The target is ribosomal protein S18-alanine N-acetyltransferase from Actinomycetota.

Target sequence: MTPPLEIRRLTYADLPQVIAVERRAFGTPWSLAMFVLELSKPSGICLAAVREGRIVGYLVCSRYDVVWHVMNVAVDDRLLRGGIATALIERLFSIADGPGERYTLEVRTSNEAAIKLYERFGFRAAGRRQGYYHDNREDAVIMWRVAEEGAPGSAPPPENRAGTAETGAGTAG

Starting nanobody (both chains are numbered sequentially): QVQLQESGGGLVQAGGSLRLSCAASGSIFSLYKVTWYRQAPGKQREWVATMNASGSTGYASSVEGRFTLSRDNAKNTVYLQMNSLKPEDTAVYYCNLVDVNGEYWGQGTQVTVSS

Backbone model:
Amino acid sequence: MTPPLEIRRLTYADLPQVIAVERRAFGTPWSLAMFVLELSKPSGICLAAVREGRIVGYLVCSRYDVVWHVMNVAVDDRLLRGGIATALIERLFSIADGPGERYTLEVRTSNEAAIKLYERFGFRAAGRRQGYYHDNREDAVIMWRVAEEGAPGSAPPPENRAGTAETGAGTAG
Amino acid sequence: QVQLQESGGGLVQAGGSLRLSCAASGSIFSLYKVTWYRQAPGKQREWVATMNASGSTGYASSVEGRFTLSRDNAKNTVYLQMNSLKPEDTAVYYCNLVDVNGEYWGQGTQVTVSS
Repeated sequence: MTPPLEIRRLTYADLPQVIAVERRAFGTPWSLAMFVLELSKPSGICLAAVREGRIVGYLVCSRYDVVWHVMNVAVDDRLLRGGIATALIERLFSIADGPGERYTLEVRTSNEAAIKLYERFGFRAAGRRQGYYHDNREDAVIMWRVAEEGAPGSAPPPENRAGTAETGAGTAG
Repeated sequence: QVQLQESGGGLVQAGGSLRLSCAASGSIFSLYKVTWYRQAPGKQREWVATMNASGSTGYASSVEGRFTLSRDNAKNTVYLQMNSLKPEDTAVYYCNLVDVNGEYWGQGTQVTVSS
């Protein structure tokens, strides 16, 4: 039995738990100061995935130069069950998608699971930054997604619209 | 708790104009998507127009060129300006808002366009 997953705004009060997840998930984790900076931006969409009162994932996205930059996506590796990253990304798109909206991100070339997850969401490789990651001088793949045009689909009724857990992707720092 | 309230509906003759408002009470995040839907008697709810978090807009083909979205973030209000109204625009208009914390619906406002 899987407890329900809540997607909500990531807050400053969440940061102690976020830092713990960040340090487990990435070889070059963000500092507390970086999270504080991103949460302070009025142009940012920052999401927490919460289960049983615990942070199980997060997504940090900022808009600049008329592009949505997905800066950090993490799922707690002790809770790698499908759907957490998917739920975070779906909430981002539900807020930010519109005709011609563009998203970009960088991901390690070795992180095949994350690349495949992003490809399922319509990201495509569009470039490479040589030696981008300081810890091992690994390249980054630059991926882009352009939002689909047209209607957002049929509207569900105002009643219950429960979220659906999906297979998630791992993360790597 | 966030509540949405549509207003500005009413009876208008064909060719006329109305401006609908969708006002949010409570705490919503500053980056949100608002979508207008409408439902005529005996028909399914259909998409009318959307303004996303960046302010980009999209419109159903049946209303494009006649309907315009705008927003006033100081009032947490989104507007749907409806010009050159036709009898087929008659419906209850519903506002939907999505932000980082969730999705919200209003109760609807009636628009009736007489010939």

Every structure and every effect on binding described here is a computational prediction, not a measurement.

## Variant 1: N52A

With N52A, the predicted association with the target deteriorates. In CDR2, N52 hydrogen-bonds to the target's E101 side chain and to the backbone of A96 and D97. Alanine only rests against target G98 and E101. The binder shifts, and although new contacts form, its F29 leaves target R9 and its L31 leaves G44 and I45. In this setting, the amide probably helps hold the pose.

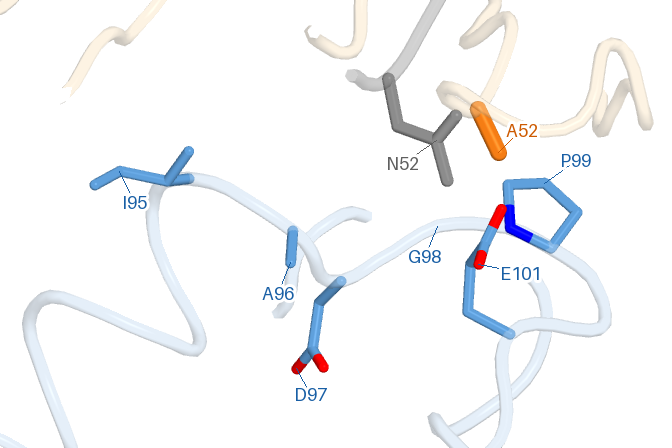
N52A near target A96, D97, G98 and E101, with the old side chain gray, the new one orange and target residues blue. The close-ups each come from a single predicted structure, whose polar contacts are dashed; some don't hold up in repeat predictions, and the text doesn't count them.

## Variant 2: S54D + D99E

In this binder, S54D + D99E is predicted to reduce binding sharply, leaving no reliable pose. S54 in CDR2 lies against target R63 and hydrogen-bonds to E101, while D99 in CDR3 only grazes target R91 and I95. An aspartate beside E101 may be repelled, but the two changes cannot be separated.

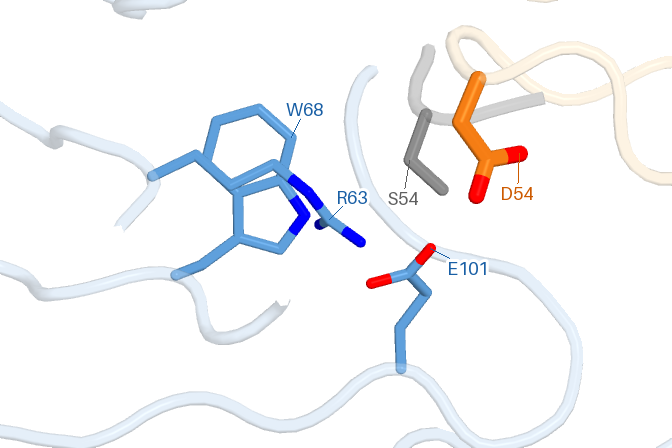
S54D with target R63, W68 and E101.

## Variant 3: F29W + L31V + S54P + G102D

The binding outlook for F29W + L31V + S54P + G102D is likely very negative, and the complex cannot be modelled with confidence. In CDR1, F29 ordinarily meets target R9, and L31 covers S43, G44 and I45. The variant resizes both, removes the hydroxyl at 54 and adds charge near target R91. Any of these could be responsible.

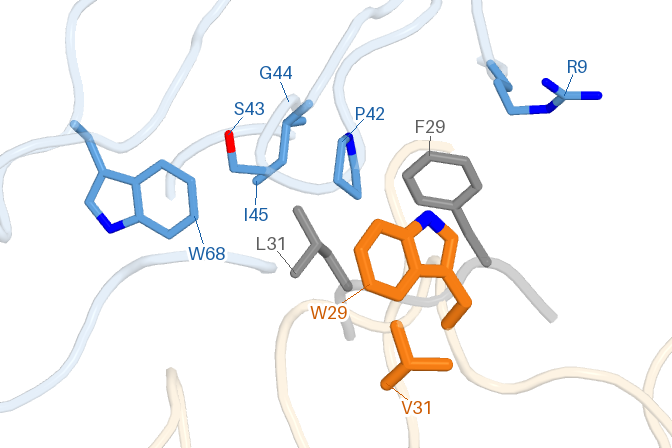
L31V and F29W, laid onto the baseline pose, near target R9, S43, G44 and I45.

## Variant 4: S30N + L31I + A53G + S54T

Applied to this binder, S30N + L31I + A53G + S54T yields a much looser predicted complex. I31 keeps leucine's contacts, but N30 gives up a faint touch on target P42. G53 retains the backbone hydrogen bond to target I95 while losing alanine's packing against W68 and I95. T54 trades target E101 for W68, and binder K33 loses its bond to the D97 backbone. Several small losses may be adding up.

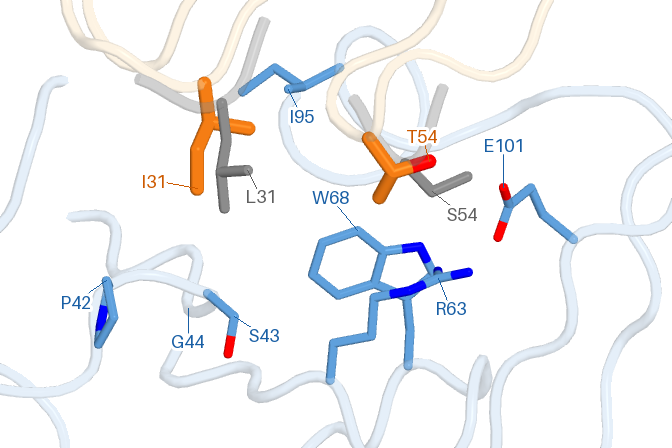
L31I and S54T among target S43, G44, R63, W68 and E101.

## Variant 5: V100A

The modelled interface with V100A is likely better than the baseline's. This CDR3 residue keeps its packing on target R9 and its backbone hydrogen bond to R91, but no longer reaches L47. Binder W105 also loses contact with target P158. Lost contacts do not explain a gain, though a smaller side chain may let the loop settle more easily. V100A enters the baseline.

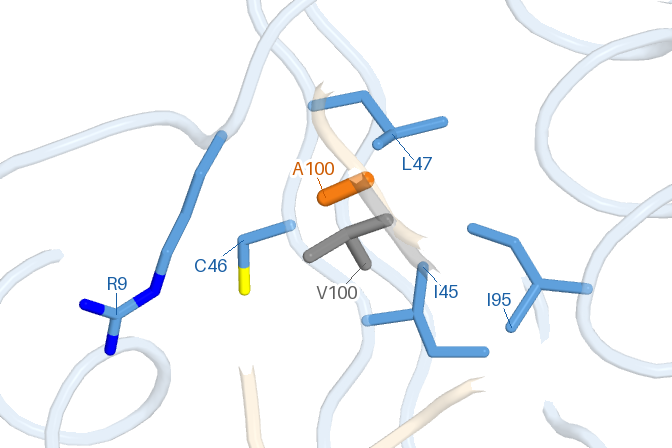
V100A beside target R9, I45, L47 and I95.

## Variant 6: L31N + E103I

The predicted binding verdict on L31N + E103I is that it worsens. N31 still touches target I45 and forms hydrogen bonds to the backbone of P42 and G44, but the pose moves. Binder position 103 has no stable contact as either residue. The new bonds may not repay the cost of stripping water from an amide where leucine sat.

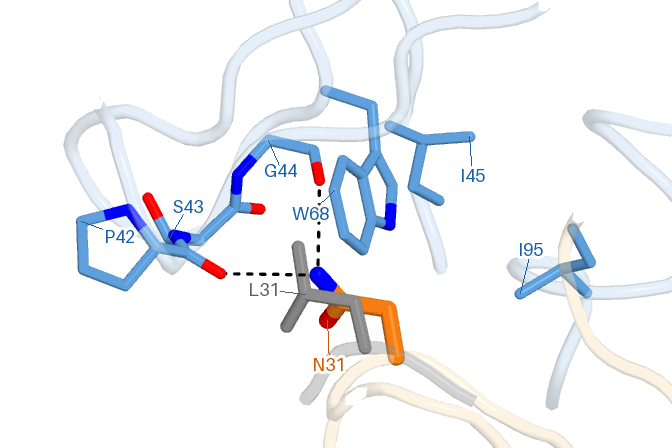
L31N near target P42, S43, G44 and I45.

## Variant 7: K33Y

With K33Y, the predicted association deteriorates severely, and no dependable pose remains. K33 in CDR1 lies along target S94 and I95 and hydrogen-bonds to the backbone of S94 and D97, at the end of a helix. Exposed carbonyls at such a site suit a flexible, positively charged donor, a role that a rigid tyrosine probably cannot fill.

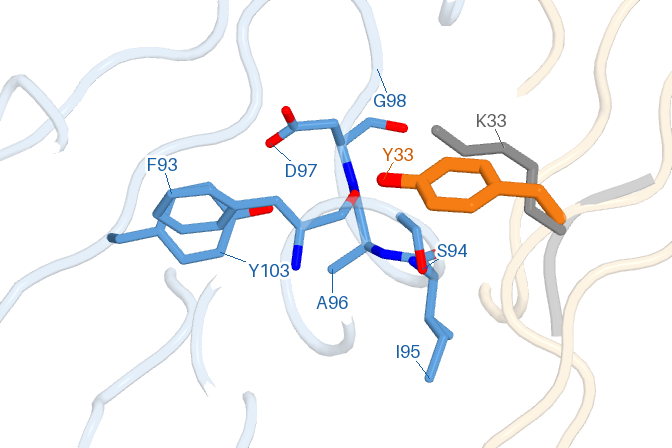
K33Y, laid onto the baseline pose, by target S94, I95, A96 and D97.

## Variant 8: D99P + N101R

In this binder, D99P + N101R is expected to reduce binding greatly, and its placement becomes uncertain. D99 has little target contact, but proline could distort CDR3. N101 hydrogen-bonds to the backbone of target R9, and arginine would bring bulk and positive charge to an already basic patch. Either explanation is plausible.

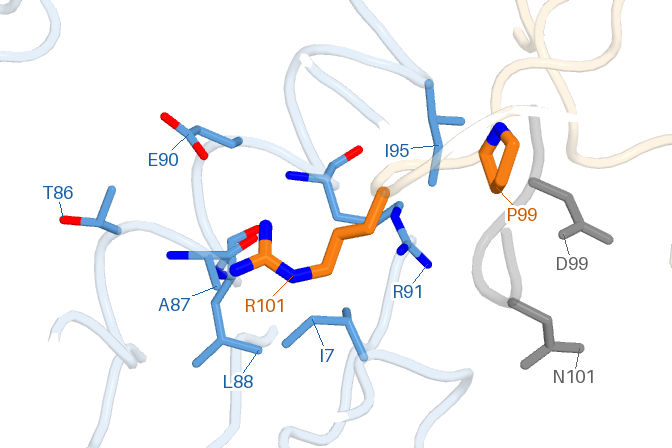
N101R and D99P, laid onto the baseline pose, near target I7, E90, R91 and I95.

## Variant 9: S54K + S56K + V98K + D99W

The outlook for S54K + S56K + V98K + D99W is likely very negative for binding, with no credible pose. The two CDR2 serines sit by target E101, V98 rests on S94, and D99 skims R91 and I95. Lysine might pair with E101, but four larger side chains and much more positive charge may be too much near target R63 and R91.

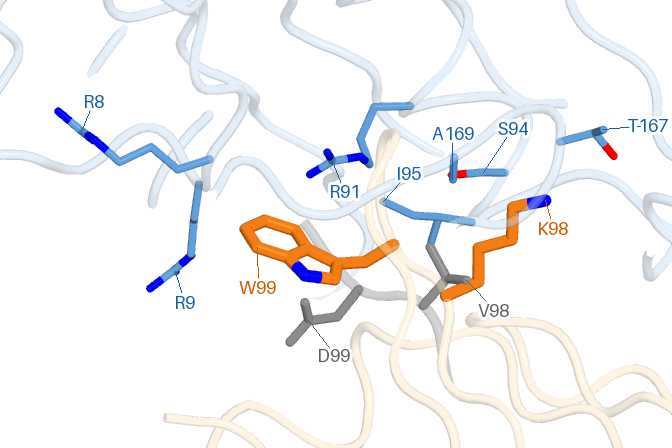
D99W and V98K, laid onto the baseline pose, near target R91, S94 and I95.

## Variant 10: S54K + A100V

Applied to the baseline, S54K + A100V yields a far looser binder in the prediction. K54 lies against target R63 and W68 without serine's bond to E101, and V100 adds contacts with L47 and I95. Meanwhile, binder L31 loses target G44 and I45, and K33 loses its D97 bond. Restoring valine undoes an earlier gain, but the size of the drop suggests that lysine also fits poorly.

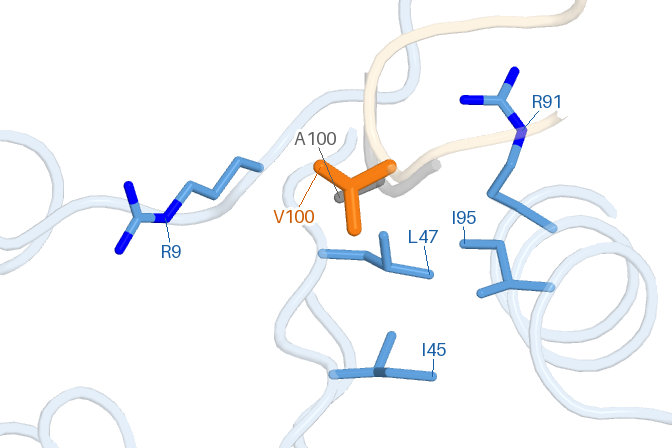
A100V with target R9, L47, R91 and I95.

## Variant 11: F29W + D99E + N101D + G102F

The interface with F29W + D99E + N101D + G102F is likely far worse than the baseline's, and no convincing arrangement emerges. Binder F29 and N101 both ordinarily engage target R9, while D99 and G102 brush R91. Added bulk may crowd this patch, and aspartate lacks asparagine's side-chain hydrogen-bond donor. No single cause can be assigned.

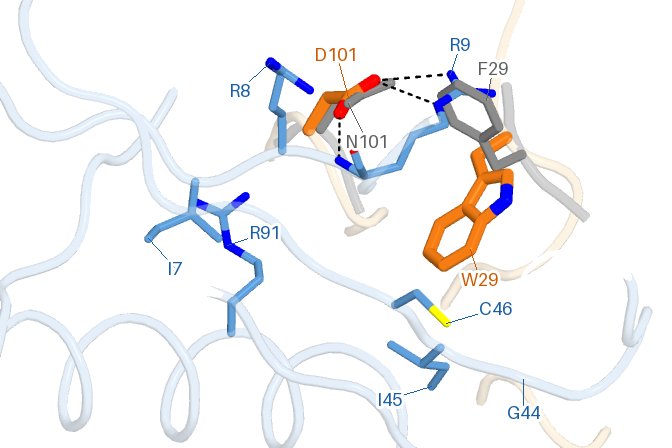
N101D and F29W near target I7, R8, R9 and R91.

## Variant 12: S30D + N52A + S54G + E103D

The computed verdict on S30D + N52A + S54G + E103D is improved binding. A52 and G54 give up their hydrogen bonds and only skim the target around I95 to G98, R63, W68 and E101, while binder S56 now packs against E101. D30 exchanges a light touch on target P42 for one on R9, and D103 stays free.

N52A was unfavorable alone, so context matters. A trimmed CDR2 may seat better, or D30 may add attraction to R9. All four changes are carried forward.

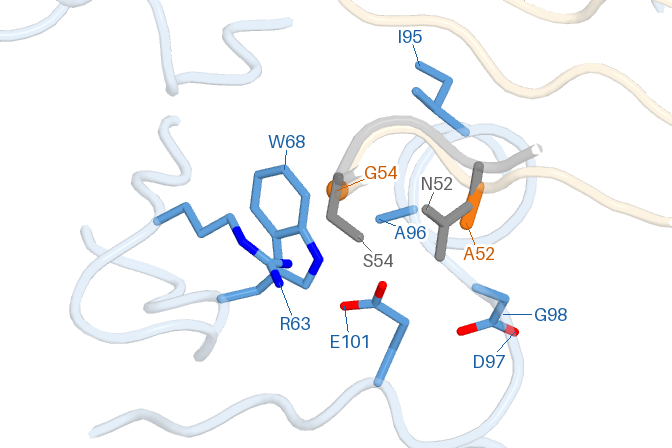
N52A and S54G near target R63, W68, A96, D97 and E101.

## Variant 13: F29D + D103E

With F29D + D103E, the predicted association improves. D29 keeps phenylalanine's contact with target R9 and adds a salt bridge to it. Binder position 103 returns to glutamate and still has no lasting contact. The charge pair is the likelier source of the gain, although it is not tested alone. Both changes join the baseline.

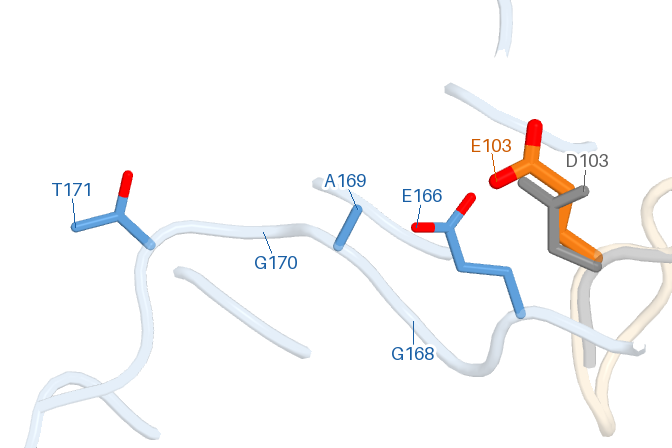
D103E with target E166 and G168 to T171.

## Variant 14: L31H + A100W

In this binder, L31H + A100W is predicted to reduce binding markedly. H31 keeps target S43 and hydrogen-bonds to the P42 backbone, but releases G44 and I45. W100 spreads over those two residues and reaches C46 and I95, while binder S56 loses target P99. Tryptophan may be intruding on the space that L31 fills, so its extra contacts need not mean a better fit.

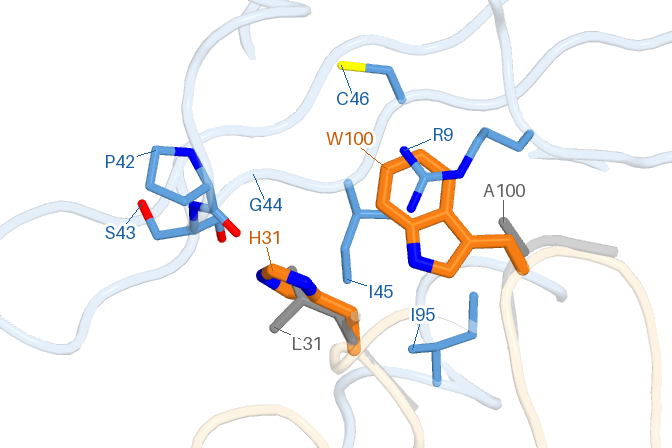
A100W and L31H around target R9, P42 to C46 and I95.

## Variant 15: K33D

The binding outlook for K33D is likely very negative, and the binder finds no well-defined position. Aspartate cannot donate lysine's hydrogen bonds to the backbone of target S94 and D97, and it would bring negative charge toward those carbonyls and the acidic D97 side chain. Together with K33Y, this points to lysine as an anchor.

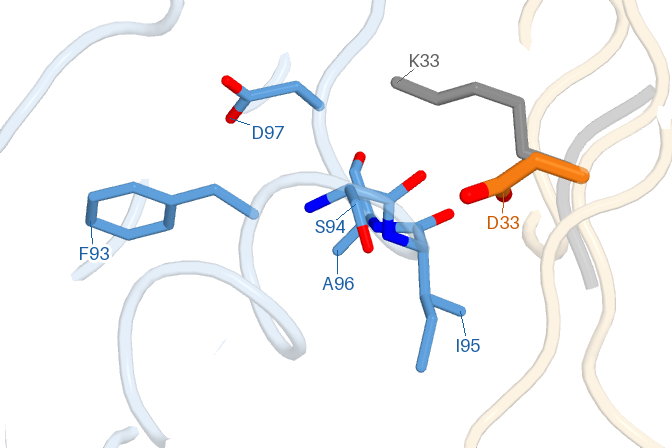
K33D, laid onto the baseline pose, beside target F93 to D97.

## Variant 16: L31F + G55A + D99E + A100P

Applied to this binder, L31F + G55A + D99E + A100P yields a looser modelled complex. F31 gains target P42 and W68 but loses G44. P100 keeps the backbone bond to target R91 and adds L47 and I95. A55 and E99 remain as peripheral as the residues they replace. Extra bulk at 31 and 100 again accompanies a decline, though neither is isolated.

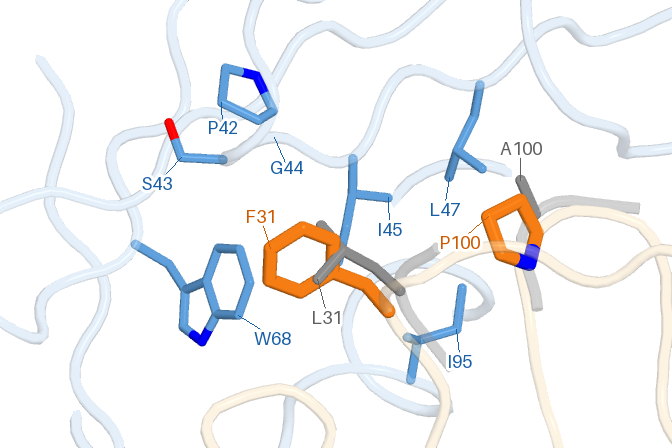
L31F and A100P near target P42, I45, L47, W68 and I95.

## Variant 17: E103R

The predicted interface with E103R is likely about equal to the baseline's. Where glutamate has no stable partner, arginine just grazes target S94, T164 and A165, and binder Y37 picks up S154. Tolerance of a charge reversal suggests that this CDR3 position contributes little. The baseline keeps glutamate.

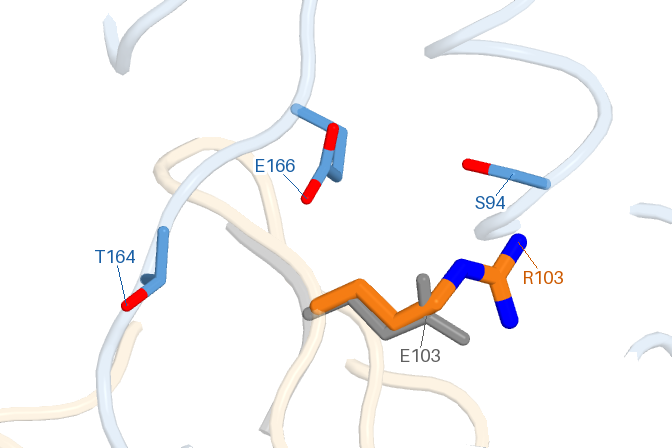
E103R near target S94, T164 and E166.

## The resulting complex

The best design is variant 13, which carries F29D + S30D + N52A + S54G + V100A relative to the start. It is predicted to bind far better, with a confidently modelled interface.

Final sequence: QVQLQESGGGLVQAGGSLRLSCAASGSIDDLYKVTWYRQAPGKQREWVATMAAGGSTGYASSVEGRFTLSRDNAKNTVYLQMNSLKPEDTAVYYCNLVDANGEYWGQGTQVTVSS

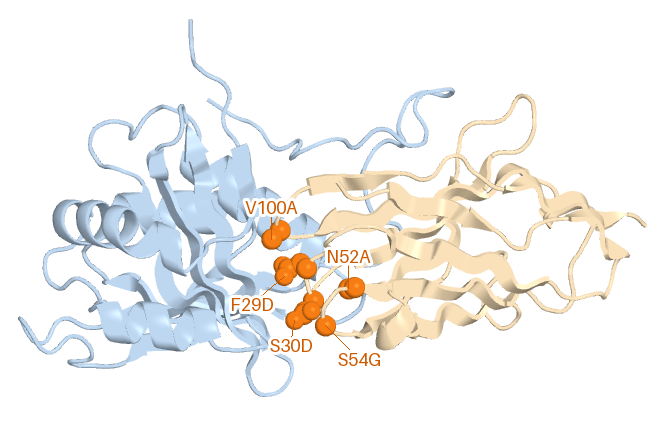
The whole final complex, with the target pale blue, the binder pale orange and side chains that differ from the start as orange spheres.

## What the target wants

The predictions favor a binder that grips the end of the target helix around S94 to D97. Binder K33 supplies a long, positive donor to the backbone there, A53 bonds backbone to backbone with I95, and V98 rests on S94. At target R9, they favor an acidic partner at binder position 29, a small alanine at 100 and the hydrogen bond from N101.

Leucine at 31 remains the preferred cover for target S43 to I45, although its substitutes all come with other changes. In CDR2, small residues at 52 and 54 are favored as part of a combination, with S56 bonding to target E101. Framework R45, W47 and W105 extend the interface onto the target's proline-rich tail, but are never varied. Binder position 103 appears permissive.

The predictions argue against replacing K33, enlarging position 100 or making N52A in isolation. They also disfavor, less directly, every combination that puts a larger residue at 54 or alters D99. On this surface, a compact fit with well-placed charges appears to count for more than additional contact.